Side-chain substitutions in a minibinder against a glyoxalase-family protein

The starting design is a helical minibinder of 68 residues, modelled against a glyoxalase/fosfomycin resistance/dioxygenase domain-containing protein. Its second and third helices and the nearby loops lie across several target strands, a short helix and the loop that follows it. All structures and effects described here come from a structure prediction model rather than from measurement, so real binding may differ.

Target sequence: MSINAVAHLNFHGQAREALEFYRSVFDGKATLATYGDFGMPAGLPDAEKVVFGQVVADNGFRVMAYDVPGESIPVAQGASTTRRENGTTITEQPFFLSVRGETVDEVTEYWNRLAEGATVIEAFGPAPWAPAFGMLTDRFGVTWILDVAAGYSQS

Starting binder: RSVVEELVEVFPKLSRELVEAFLRESSATIRGALMAWVRMVMRSKDPDDRRMGRRAHRAFDRHRRENQ

Folding the sequences together gives this model.
């Protein structure tokens, strides 16, 4: 293997909750350590924050995350920064996370779990170019595209 | 003694598996944030903290050099 890419999400106090959520959404395993696990005394504000964390699933899903040290910044403060206007997607983010599965049933399960507390940008369902497509900003402010692969020789 | 063995001894709440994953997968930004914390611990009034900080600093620094 020459190289490997993975999304690295930067939170401001919510990384543990986010990683545990993504673990439950994608049926993965969460591995994390706090600043306290690296010796920060329990009384300091950052001691319970995540310095290193990831979720890895057998289905191929993987994400990394940590908490930037310092002042906590609420994620749910304000609306999603991604929306659709006149058929155009408007966003302040330079990227989305994309999850593509092989079956509508499988991806529907991930969508339903991920959508808990989310802002739906495009409801998950059939699209002209995919058996199913949906877009949401989750309760941690991360924007996702979920879709199902289209087969060239199959319907 | 390996860097992994040293870090597990210094930070007993960490498993060997987690330390190995951290050294393999963490970004330079994450390790930099930890080094800033470690340097602060090295200036602690508690001599046990200072010893822990020096051990951690040497282990991280050795790992960085060996993987340059």
């Amino acid at each position: 293997m020459s190289i490997n890419a993975v999304a690295h999400l930067n939170f401001h106090g919510q990384a543990r909750e986010a990683l545990e959520f993504y673990r439950s959404v994608f049926d993965g395993k969460a591995t994390l350590a706090t600043y306290g696990d690296f010796g920060m005394p329990a009384g300091l504000p950052d001691a319970e924050k995540v310095v290193f964390g990831q979720v890895v699933a057998d289905n191929g899903f993987r994400v990394m995350a940590y908490d930037v040290p310092g002042e906590s910044i609420p994620v749910a403060q304000g609306a999603s920064t991604t929306r659709r206007e006149n058929g155009t997607t408007i966003t302040e983010q330079p990227f989305f996370l994309s999850v593509r599965g092989e079956t509508v049933d499988e991806v529907t399960e991930y969508w339903n779990r991920l959508a808990e507390g989310a802002t739906v940008i495009e409801a998950f369902g059939p699209a002209p170019w995919a058996p199913a497509f949906g877009m949401l900003t989750d309760r941690f402010g991360v924007t996702w595209i979920l879709d199902v692969a289209a087969g060239y020789s199959q319907s | 003694r390996s860097v992994v063995e040293e870090l597990v001894e210094v930070f007993p709440k960490l498993s060997r598996e987690l330390v190995e994953a951290f050294l393999r997968e963490s970004s330079a930004t994450i390790r930099g944030a930890l080094m800033a914390w470690v340097r602060m611990v090295m200036r602690s009034k508690d001599p046990d903290d200072r010893r822990m900080g020096r051990r951690a600093h040497r282990a991280f620094d050795r790992h960085r050099r060996e993987n340059q």

Much of the interface gathers around two target phenylalanines. Target Phe38, in the short helix, is contacted by binder Phe11, Leu14, Phe22 and Leu34, while binder Trp37 hydrogen bonds to its backbone. Target Phe52, on a strand, meets binder Ala21, Phe22, Glu25 and Ser26. Binder Leu18 and Ile30 also rest on the strands, and salt bridges join binder Glu17 to target Lys29 and binder Glu25 to target Arg62.

With F11D, predicted affinity decreases relative to the starting design. Binder Phe11 sits in a loop and lies against target Phe38 and Gly39, whereas the aspartate variant cannot be placed on the target with confidence. A short, charged side chain is probably a poor cover for this nonpolar patch.

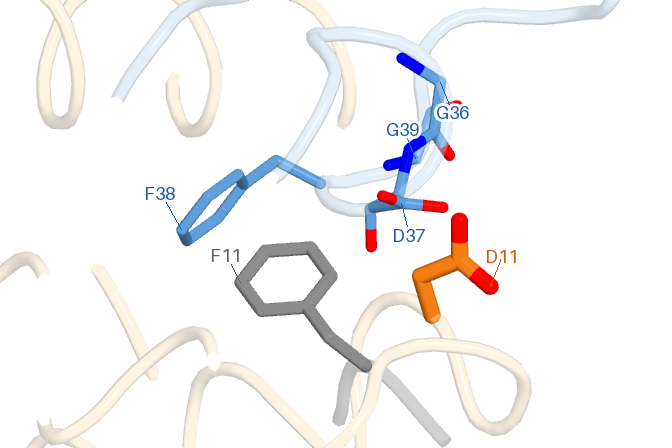
F11D is shown near target Asp37, Phe38 and Gly39 with the variant laid onto the earlier design's pose, the old side chain in gray, the new one in orange and target residues in blue. The close-ups each come from a single predicted structure, whose polar contacts are dashed; the discussion ignores those that don't recur across predictions.

F22L is expected to reduce affinity. From helix 2, binder Phe22 reaches both Phe38 and Phe52 of the target, and with leucine the model finds no reliable binding arrangement. Leucine is still hydrophobic, which suggests that the size or flat shape of the ring matters here.

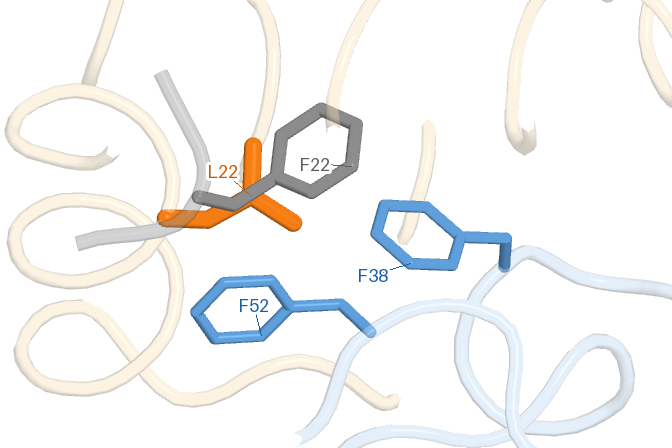
F22L is shown with target Phe38 and Phe52.

The E25I variant is inferior by the score. Binder Glu25, on helix 2, leans on target Phe52 and pairs its charge with target Arg62. Isoleucine cannot make that salt bridge, which may explain the result, although the variant's placement is too uncertain to show what it does instead.

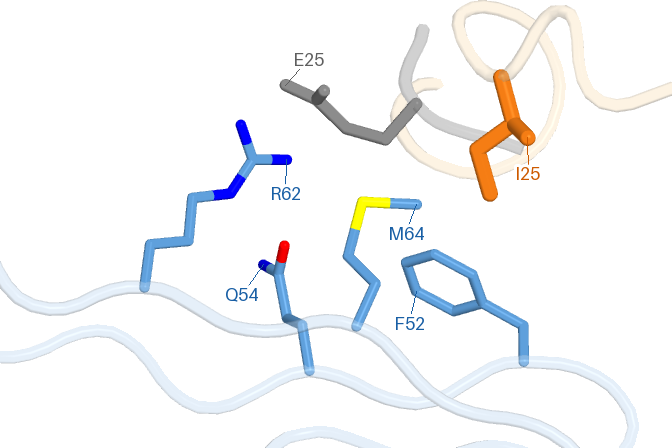
E25I is shown with target Phe52, Gln54, Arg62 and Met64.

Predicted affinity decreases with F22D. The binder ring that spanned target Phe38 and Phe52 gives way to a small carboxylate, and no trustworthy complex emerges. Burying a charge between aromatic rings generally costs hydration with little in return. The starting design remains the current lead.

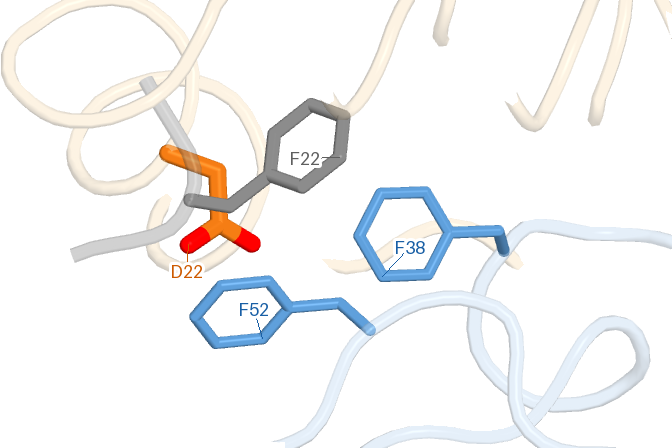
Target Phe38 and Phe52 are drawn beside F22D.

L34V, on helix 3, is expected to enhance affinity and becomes the current lead. Valine touches the same target residues as leucine did, Phe38 and Val51. The differences appear elsewhere: binder Ser27 gains a hydrogen bond to target His8, and binder Ala33 meets target Tyr35. One reading is that the shorter side chain lets this part of the binder settle closer while keeping its hydrophobic contacts.

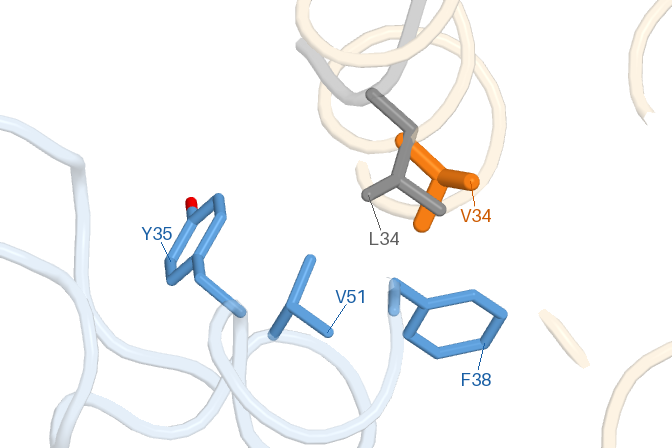
L34V is shown with target Tyr35, Phe38 and Val51.

Adding K13H to that design gives a variant that is inferior by the score. Binder Lys13, in a loop, lies along target Asp37, which histidine only grazes, and the contact between binder Ala33 and target Tyr35 disappears. A long, positive lysine plausibly suits this acidic neighbour better than a shorter, mostly neutral histidine, and Lys13 stays.

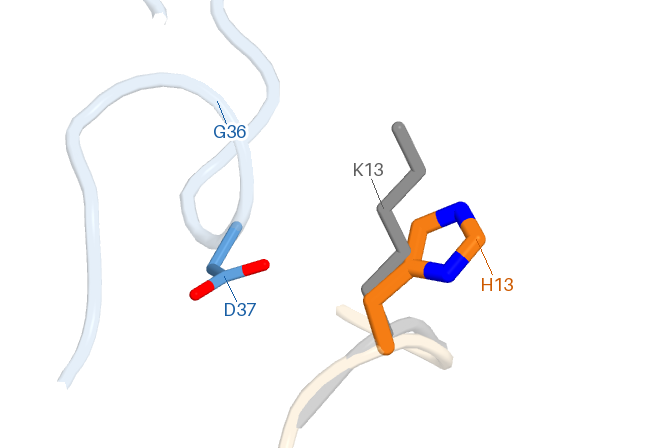
K13H appears next to target Gly36 and Asp37.

With E25D, predicted affinity increases, and the substitution is carried forward alongside L34V. In the preceding lead, binder Glu25 only skims target Phe52, Gln54, Arg62 and Met64. Aspartate sits against Phe52 and Gln54, hydrogen bonds to Gln54 and forms a salt bridge with Arg62. Taken with E25I, this suggests that the site favors a carboxylate, and that the shorter side chain positions it better among these polar partners.

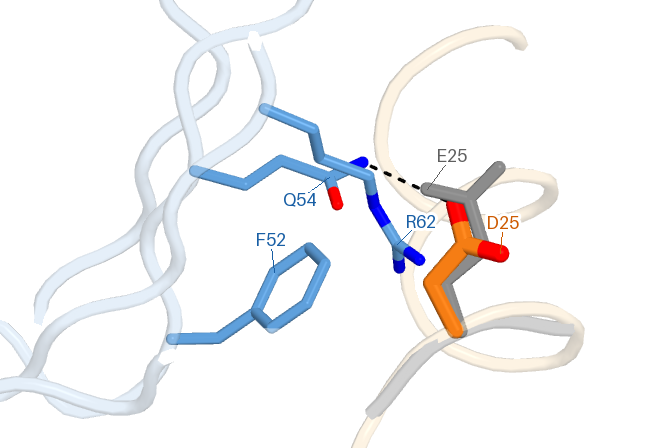
E25D is shown with target Phe52, Gln54 and Arg62.

W37Y is expected to reduce affinity and is not kept. Binder Trp37, on helix 3, hydrogen bonds to the backbone of target Phe38 and spreads over target Phe38, Gly39, Met40, Pro41 and Leu44. Tyrosine finds backbone hydrogen bonds of its own, to Gly39 and Met40, but its packing shrinks to those residues. The new hydrogen bonds apparently do not make up for the broad coverage of the indole ring.

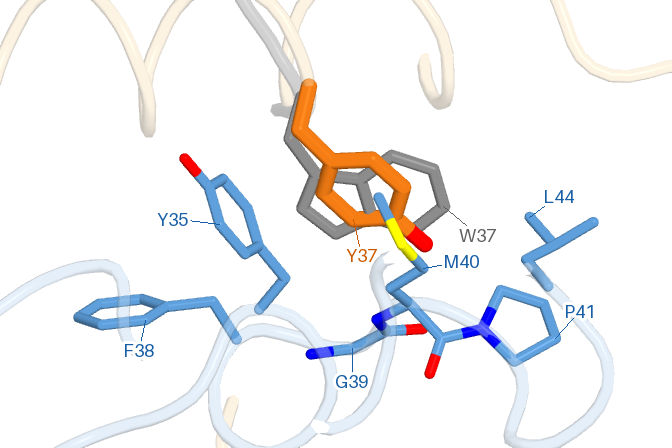
W37Y is shown with target Tyr35, Phe38, Gly39, Met40, Pro41 and Leu44.

The L18T variant is superior by the score, so the current lead now carries L18T, E25D and L34V. On helix 2, binder Leu18 was touching target Ala33, and threonine instead touches target Thr31 on the same strand. A smaller, partly polar side chain may suit that neighbour, but this exchange of contacts does not clearly explain the gain.

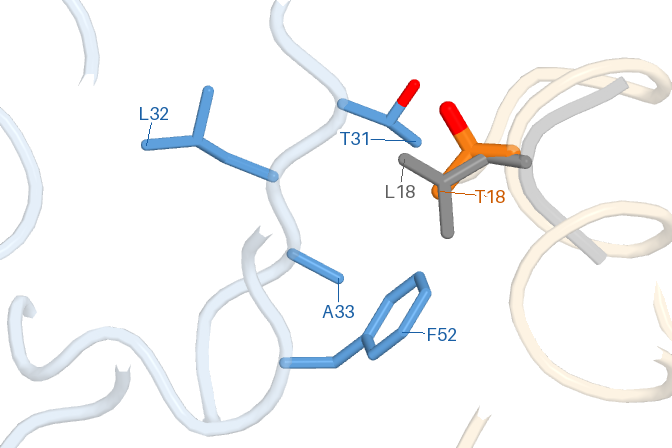
L18T appears with target Thr31, Leu32, Ala33 and Phe52.

F22N brings a large decrease in predicted affinity. Binder Phe22 still links target Phe38 and Phe52 in the current lead, while the asparagine variant has no dependable docked position. Since asparagine is neutral, charge alone is unlikely to be the trouble at this position. What leucine, aspartate and asparagine share is the lack of an aromatic ring.

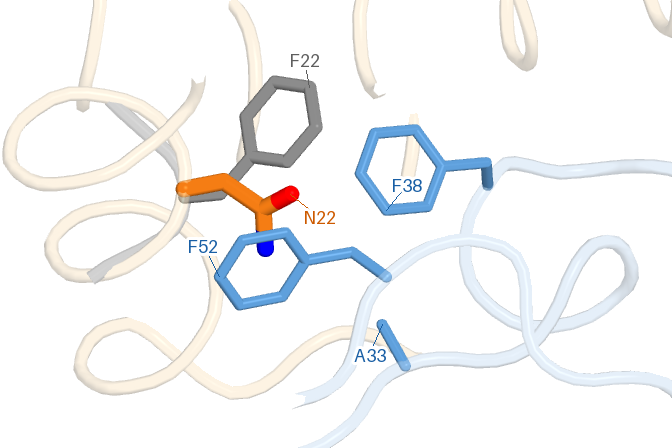
F22N is shown with target Ala33, Phe38 and Phe52.

A21W is expected to reduce affinity sharply. The methyl group of binder Ala21, on helix 2, rests directly on target Phe52, and with tryptophan the model cannot settle on a convincing complex. The helix probably lies too close to the strands here to accommodate so much bulk.

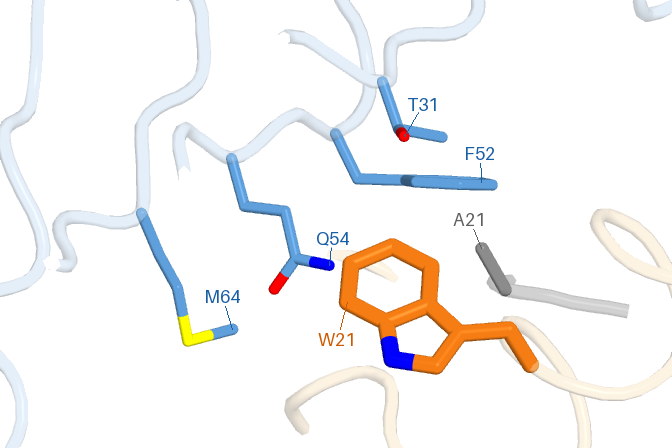
A21W is shown with target Thr31, Phe52, Gln54 and Met64.

E17A leaves predicted affinity about the same, and the current lead keeps its glutamate. Although binder Glu17 forms a salt bridge with target Lys29 in the starting design, it only brushes that residue in the current lead, and alanine makes no consistent contact with the target. This charge pair seems to contribute little, as is common for flexible side chains at a protein surface.

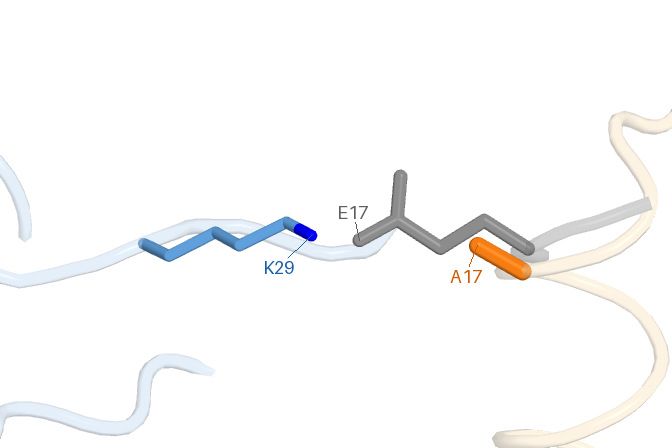
E17A is drawn with target Lys29.

The F60K variant is far inferior by the score. Binder Phe60, on helix 4, has only a marginal contact with target Phe38, and lysine has no lasting contact at all. Elsewhere, binder Phe11 gains a contact with target Gly39, but binder Ile30, Val34 and Trp37 lose theirs with target Phe52, Val51 and Pro41, respectively. Those losses all fall on helix 3, so Phe60 may support that helix from within the binder.

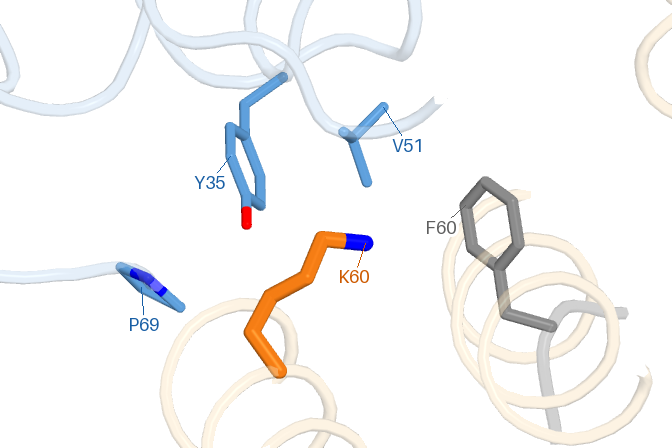
F60K is shown with target Tyr35, Val51 and Pro69, with the old binder laid onto the new pose.

When F22L is made again, this time on the current lead, predicted affinity decreases greatly. Here the leucine does reach target Phe38 and Phe52, as phenylalanine does, while binder Trp37 loses touch with target Leu44. Having the same neighbours need not mean fitting them equally well: leucine offers no ring-to-ring interaction and may fill the space less completely.

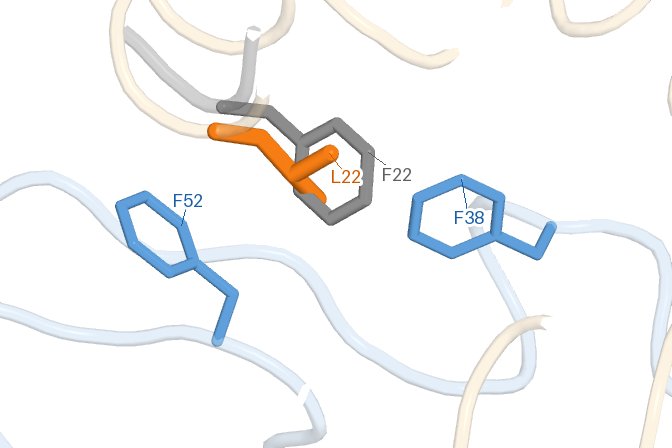
F22L is drawn alongside target Phe38 and Phe52.

I30M is expected to enhance affinity greatly and joins the current lead. On helix 3, binder Ile30 contacts target Val51, Phe52 and Tyr66. Methionine gives up Val51, keeps Phe52 and Tyr66, and extends to target His8, Met64 and Ala65, although binder Asp25 no longer rests on target Phe52. The longer, unbranched and flexible side chain probably follows the surface of the strands better than isoleucine can.

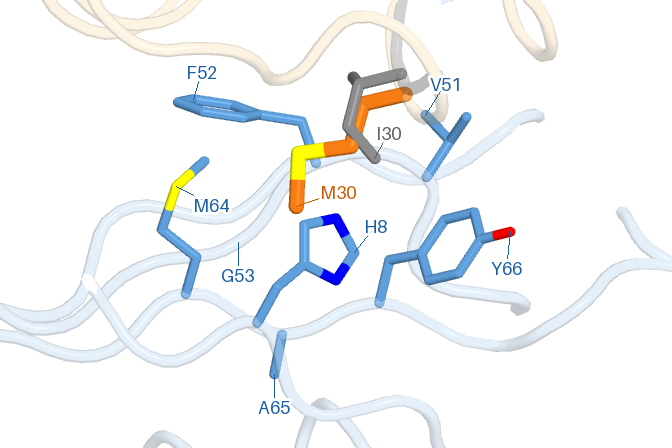
I30M is shown with target His8, Val51, Phe52, Met64, Ala65 and Tyr66.

With F11L, predicted affinity decreases, so binder Phe11 stays. Leucine keeps the contact with target Phe38, and binder Asp25, Ala33 and Phe60 gain contacts with target Phe52, Tyr35 and Phe38, respectively. However, binder Trp37 loses its packing against target Tyr35 and Phe38, along with its hydrogen bond to the Phe38 backbone. Together with F11D, this suggests that a ring at position 11 helps seat the binder around the target's short helix.

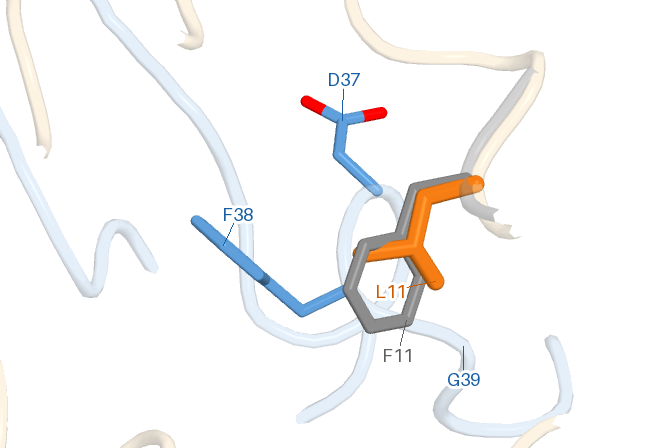
F11L appears with target Asp37, Phe38 and Gly39.

S26A is about level with the current lead by the score and is not carried forward. Binder Ser26, in the loop between helices 2 and 3, lies against target Phe52, and alanine does the same. The hydroxyl therefore appears to add little.

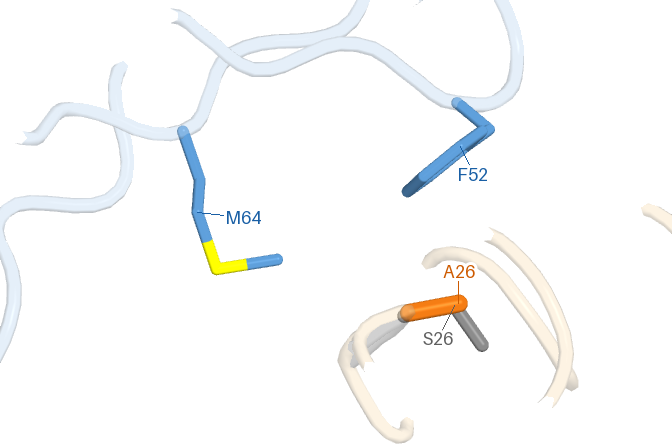
S26A is shown with target Phe52 and Met64.

The best design overall carries L18T, E25D, I30M and L34V. It is far superior to the starting design by the score, and its interface is predicted with confidence.

Final binder: RSVVEELVEVFPKLSRETVEAFLRDSSATMRGAVMAWVRMVMRSKDPDDRRMGRRAHRAFDRHRRENQ

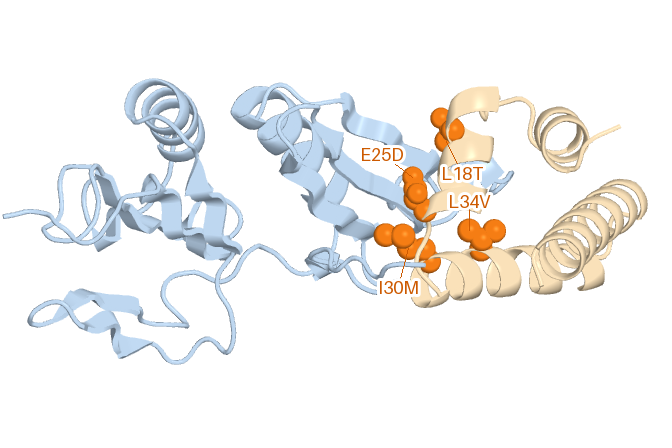
The whole final complex is shown with the target in pale blue, the binder in pale orange and the side chains that differ from the start as orange spheres.

Against this target, the predictions favor a binder that covers target Phe38 and Phe52 with closely fitting hydrophobic side chains. Binder Phe22 spans both, binder Phe11 adds to the cover of Phe38, and binder Trp37 hydrogen bonds to the Phe38 backbone while lying over the following loop. Every replacement tried for these aromatic residues lowers predicted affinity. On helix 3, the preference is for a long, flexible methionine at position 30 and a compact valine at position 34.

Around that core, the predictions favor threonine at binder position 18, lysine at 13 and aspartate at 25. In the final model Asp25 keeps its hydrogen bond to target Gln54, though not its salt bridge to target Arg62. Binder positions 17 and 26 tolerate alanine. The changes to avoid are smaller or polar residues in place of the interface aromatics, a bulky residue at Ala21, a hydrophobic replacement for the acid at position 25, and a charged residue at Phe60, which appears to matter despite having little direct contact with the target.